A glutamate on an exposed helix is the hub of this site on UPF0303 protein CSO01_08840 from Actinomycetes: all three binding loops (CDRs) of the starting nanobody reach it. The structures and binding effects described here may be plausible, but they are computed, not measured.

Target sequence: MGRTGTAIEPAPVPVAAPAALPATSPPRARHGRPCHDALMSTAHLAEQIAHVEQQEHDLLFRRFTHDDAWQLGCMLVELATERALPVTIDVRRGRQQVFHAARPGTVPDNDRWIERKVRVVERFDASSYLVGLRLHHAGTSLKKFGLPAQEYAAAGGAFPVRIEDAGLVGVVTVSGLSQADDHALVVEAIRAFLA

Starting nanobody, numbered sequentially rather than by an antibody scheme: QVQLVESGGGSVQAGGSLRLSCAASGNTSRLFAMGWFRQGPGKEREGVASITLKLNKTYYTDSVKGRFTISQDNAKNTIYLQMNSLKPEDTAMYFCAGAINYSEKKLAPEVYDYWGRGTQVTVSS

That glutamate is the target's Glu78. Around it, the binder's Phe32, Leu55 and Tyr102 cover a largely nonpolar strip formed by the target's Cys74, Met75, Val77 and Leu79. Each trial is compared with the incumbent, the best design so far, and only replacements that improve on it are kept.

The first trial combines Arg30 to Gln, Leu55 to Arg and Lys106 to Glu, and is predicted to be very harmful. No reliable binding mode emerges. The original residues supply salt bridges from Arg30 to the target's Asp67 and from Lys106 to Glu78, plus Leu55's packing against Met75, Glu78 and Leu79. Putting an acid beside Glu78 and a charge on the nonpolar strip could each be costly.

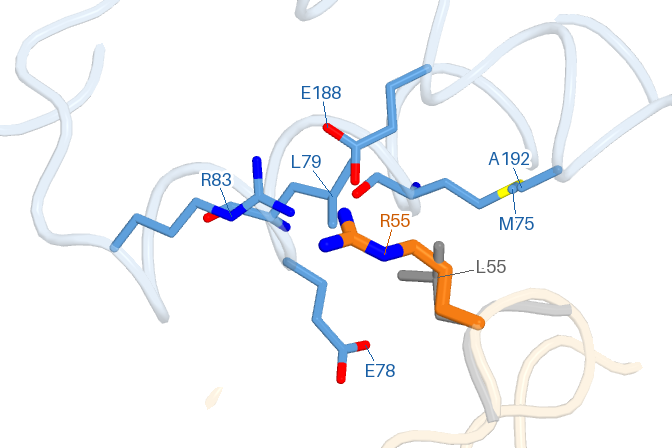
Leu55 to Arg near Met75, Glu78 and Leu79, with the old side chain gray, the new one orange and target residues blue. Each close-up shows one of several predicted models, with close polar atoms joined by dashes; the text goes by what most predictions agree on, which may be fewer bonds.

Ser29 to Asn, Arg30 to Ile and Tyr102 to Trp are together predicted to be helpful, giving a new incumbent. Trp102 keeps the packing on Cys74, Val77 and Glu78, extends it to Thr81, and hydrogen-bonds to Glu78 instead of Thr81. Ile30 rests against Asp67 without the salt bridge, while Asn29 loses a backbone hydrogen bond to Gln71. The binder's Thr52 and Tyr59 also lose hydrogen bonds, to Glu78 and Glu82 respectively. The broader ring may outweigh these losses, though this trial does not isolate it.

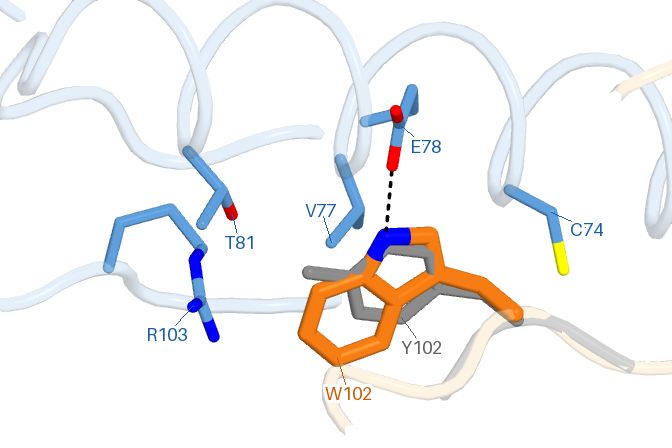
Tyr102 to Trp beside Cys74, Val77, Glu78 and Thr81.

Next come Ile30 to Val, Phe32 to Asn and Lys106 to Asp, a set predicted to be severely harmful. The model cannot place this binder with confidence. Asn removes the ring lying on Cys74, Met75 and Glu78, Asp turns attraction to Glu78 into likely repulsion, and Val offers Asp67 less surface.

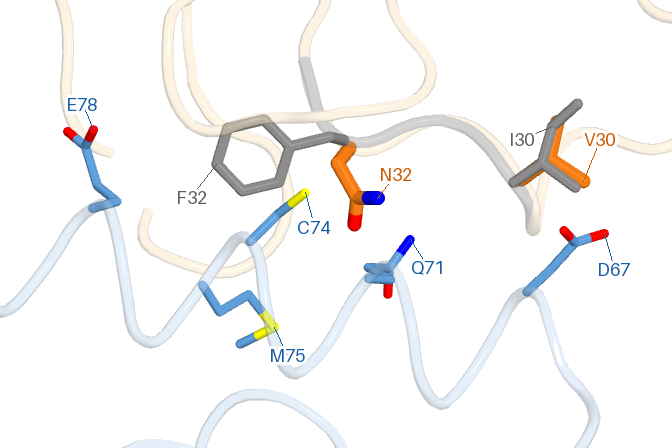
Phe32 to Asn and Ile30 to Val near Asp67, Cys74, Met75 and Glu78.

Phe32 to Leu, Thr52 to Asn and Lys106 to Arg are also predicted to be very harmful, again leaving no dependable pose. Leu stays hydrophobic and Arg stays positive, but all three original residues touch Glu78, so shape may matter here as well as chemical class.

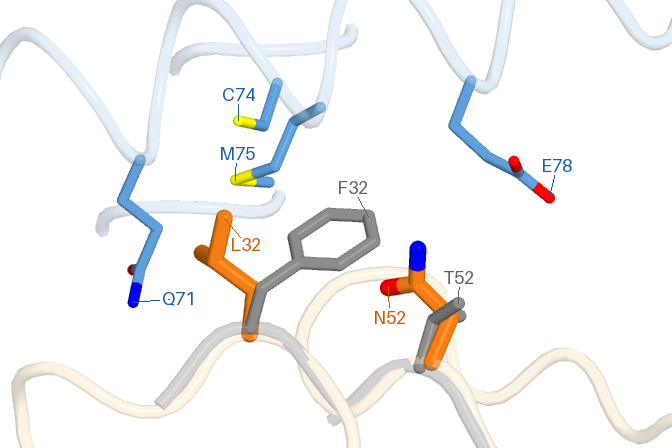
Phe32 to Leu and Thr52 to Asn near Cys74, Met75 and Glu78.

Pairing Thr52 to Leu with Leu55 to Val is predicted to be strongly harmful. How the variant would sit is unresolved. Leu may crowd the spot where Thr52 meets Glu78, while the shorter Val may cover Met75 and Leu79 less well.

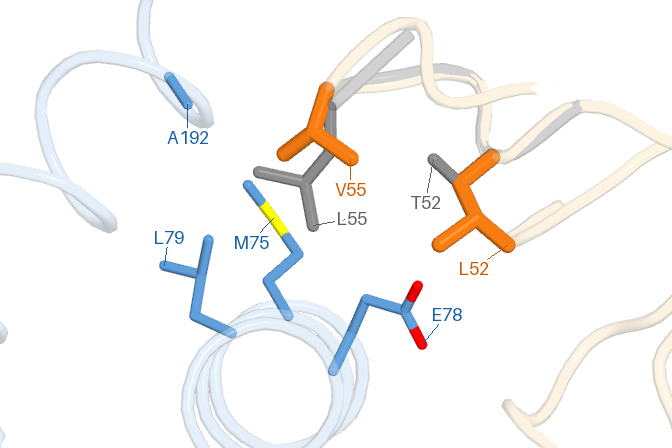
Leu55 to Val and Thr52 to Leu facing Met75, Glu78 and Leu79.

Asn29 to Asp, Phe32 to Tyr and Asn101 to Thr are predicted to be harmful overall. Asp29 gains a salt bridge to the target's Arg63 and a backbone hydrogen bond to Gln71, and the backbone of the binder's Ile100 bonds to Trp70. Tyr32 stays on Cys74 and Met75 but exchanges packing on Glu78 for a hydrogen bond, while Thr101 does the reverse at Trp70. Extra polar contacts do not guarantee a better prediction.

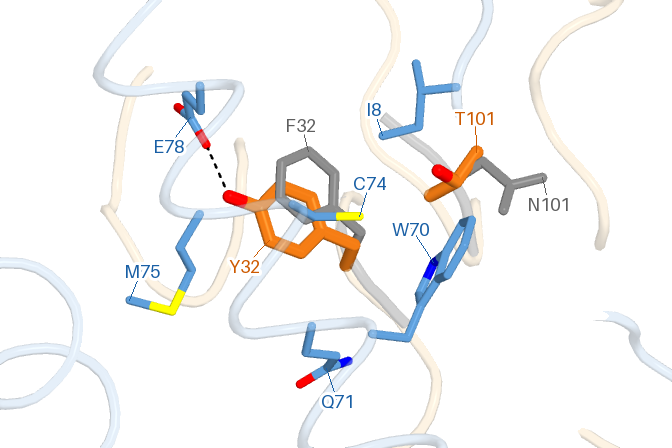
Phe32 to Tyr and Asn101 to Thr near Trp70, Cys74, Met75 and Glu78.

On its own, Trp102 to Phe is predicted to be very harmful. Phe still lies against Cys74, Val77, Glu78 and Thr81, but it cannot donate the hydrogen bond to Glu78, and the binder shifts. New contacts from its Glu104 to the target's Thr81 and Arg103 do not compensate. The indole's size, its NH group or both appear to matter.

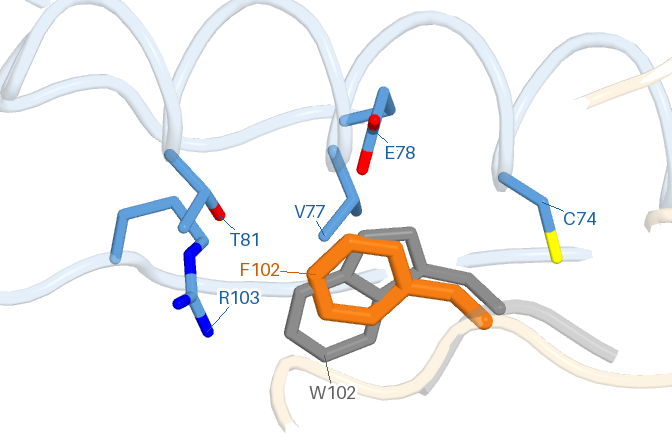
Trp102 to Phe against Cys74, Val77, Glu78 and Thr81.

The trial of Asn29 to His, Leu55 to Val and Ile100 to Asn is predicted to be harmful. His29 packs against and hydrogen-bonds to Arg63, and Asn100 gains a backbone bond to Gln71. Val55 keeps Met75 and Leu79 but no longer reaches Glu78, a possible cause. Since a pose survives here with Val55, Leu52 probably contributed to the earlier pair's result.

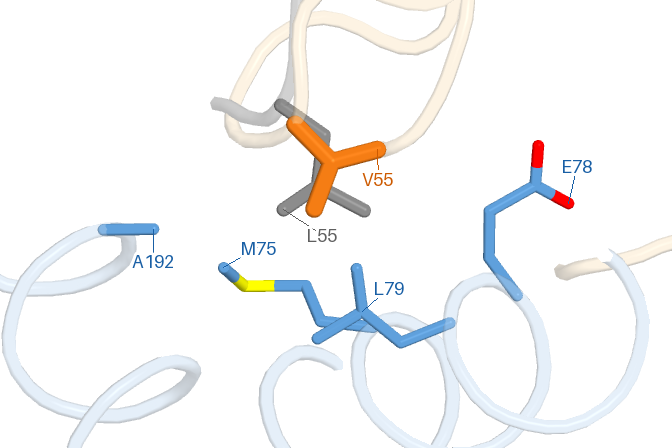
Leu55 to Val beside Met75, Glu78 and Leu79.

Reverting Trp102 to Tyr is predicted to be highly harmful. The hydrogen bond returns from Glu78 to Thr81, packing on Thr81 disappears, and the binder's Phe32 loses touch with Glu78. This single replacement supports Trp as the main source of the second trial's gain.

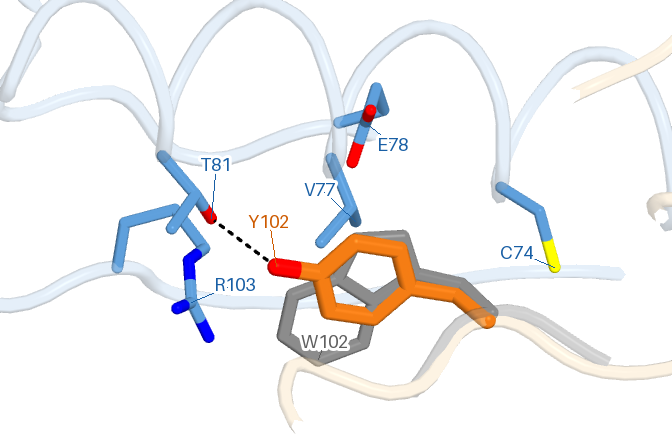
Trp102 to Tyr next to Cys74, Val77, Glu78 and Thr81.

Ile30 to Val, Leu31 to Phe and Phe32 to Trp, all in CDR1, are predicted to be very harmful. No trustworthy arrangement is found. Leu31 only grazes Gln71, whereas Phe32 lies against Cys74, Met75 and Glu78, so two larger neighbouring side chains may overfill the space.

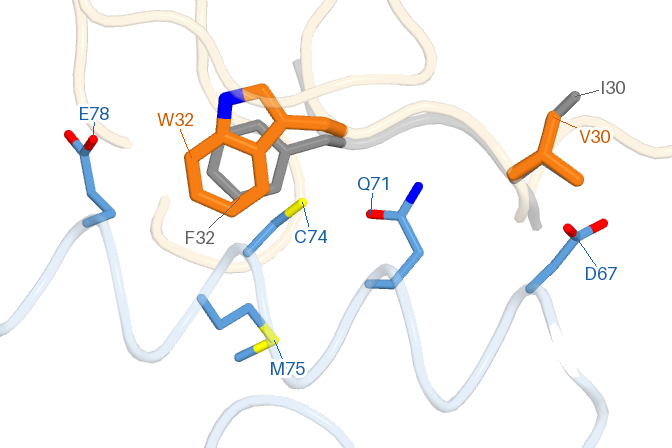
Phe32 to Trp and Ile30 to Val near Asp67, Cys74, Met75 and Glu78.

In CDR2, Thr52 to Val with Lys54 to Arg is predicted to be helpful, and this variant becomes the incumbent. Val matches Thr's shape and still packs on Glu78, dropping a hydroxyl that no longer bonds to it. Arg54 keeps the packing on Met75 and Phe193 but loses the hydrogen bond to the Phe193 backbone, and Phe32 slips off Glu78. These contacts do not explain the gain, and neither replacement can be credited alone.

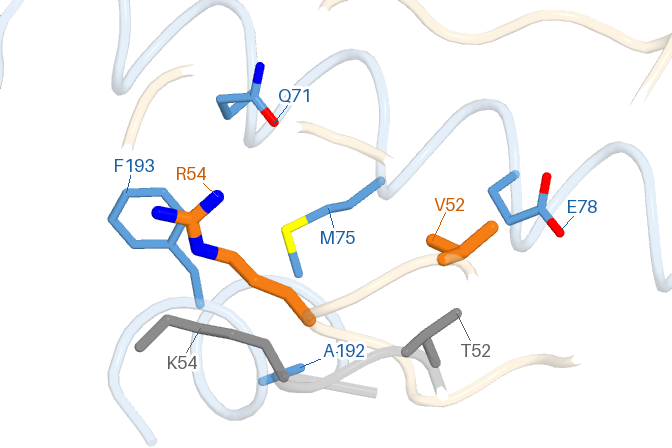
Lys54 to Arg and Thr52 to Val near Met75, Glu78 and Phe193.

Asn101 to Phe, Trp102 to Gln and Glu110 to Phe are predicted to be severely harmful, with no credible placement. In the incumbent, Asn101 hydrogen-bonds to and packs on Trp70, Trp102 also reaches the target's Arg3, and Glu110 shares a backbone bond with Met1. Given the single replacements at 102, losing the indole is a likely contributor.

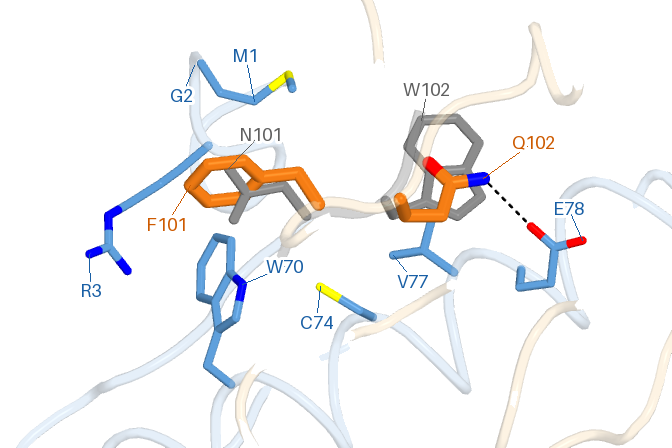
Trp102 to Gln and Asn101 to Phe near Trp70, Cys74, Val77 and Glu78.

The combination of Ile30 to Tyr and Tyr59 to Val is predicted to be harmful. Tyr30 retains the incumbent's backbone bond to Gln71 but gives up packing on Asp67. Val59 loses the hydrogen bond to Glu78, and the binder moves. Either loss could contribute.

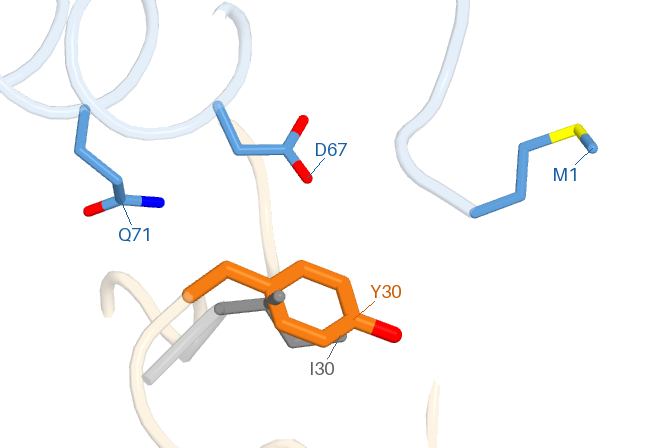
Ile30 to Tyr near Asp67 and Gln71.

Tried on this incumbent, Trp102 to Tyr is again predicted to be harmful, though less so. Tyr now packs on Thr81 as well, as does the binder's Glu104, which may soften the loss. It still bonds to Thr81 rather than Glu78, and it misses Arg3.

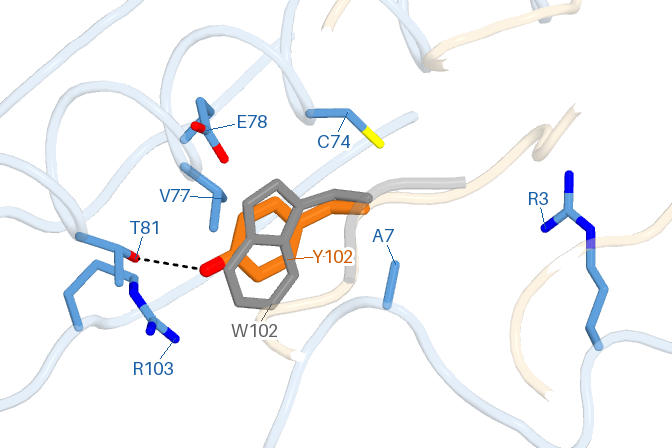
Trp102 to Tyr among Arg3, Cys74, Val77, Glu78 and Thr81.

Ile100 to Pro, a single CDR3 replacement, is predicted to be helpful and is carried forward. The backbone hydrogen bond to Gln71 persists, and Phe32 regains its packing on Glu78. Pro adds no contact of its own, so it may act by stiffening the loop that presents Asn101 and Trp102.

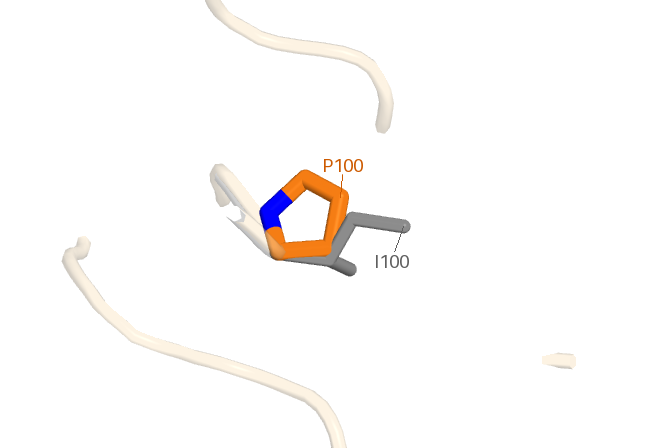
Ile100 to Pro in the binder.

Tyr59 to Arg is predicted to be harmless but brings no gain, so the incumbent stays. The hydrogen bond to Glu78 disappears and Arg finds no lasting partner, despite the acids nearby. That bond seems dispensable, which points tentatively to Tyr30 in the earlier pair.

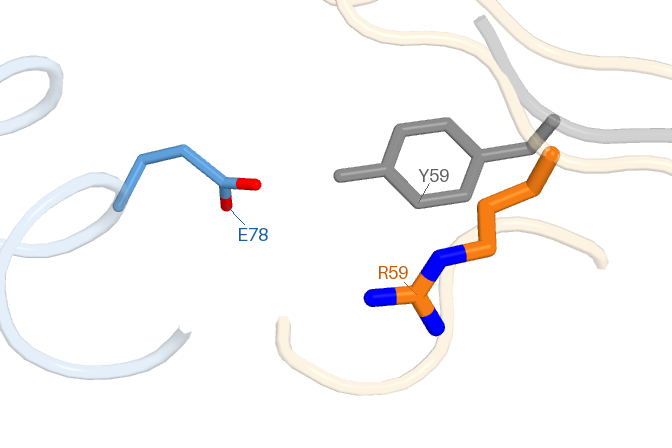
Tyr59 to Arg near Glu78.

The best design overall carries Asn29, Ile30, Val52, Arg54, Pro100 and Trp102. It is predicted to be far better than the start, with a confidently modelled interface.

Final sequence: QVQLVESGGGSVQAGGSLRLSCAASGNTNILFAMGWFRQGPGKEREGVASIVLRLNKTYYTDSVKGRFTISQDNAKNTIYLQMNSLKPEDTAMYFCAGAPNWSEKKLAPEVYDYWGRGTQVTVSS

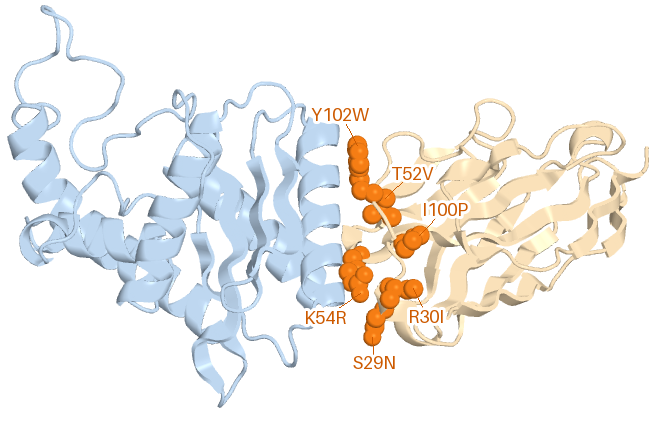
The final complex, with the target pale blue, the binder pale orange and side chains that differ from the start as orange spheres.

The predictions favor a binder that covers the target's nonpolar strip while surrounding Glu78. The clearest preferences are Trp at binder position 102, spanning Cys74 to Thr81 and donating a hydrogen bond to Glu78, and Pro at 100 just before it. Phe32 and Leu55 supply the neighbouring hydrophobic cover and Lys106 the countercharge, although these were only replaced in combinations. Around them, the favored design has a compact Val52 on Glu78, a long Arg54 across Met75 and Phe193, Ile30 on Asp67, Asn101 bonding to Trp70, and Lys57 pairing with Glu82. Position 59 tolerates Arg as well as Tyr. The predictions argue against smaller rings at 102 and, less directly, against acids at 106, reshaping 32 or 55, enlarging 52, and trading central packing for polar contacts at the rim.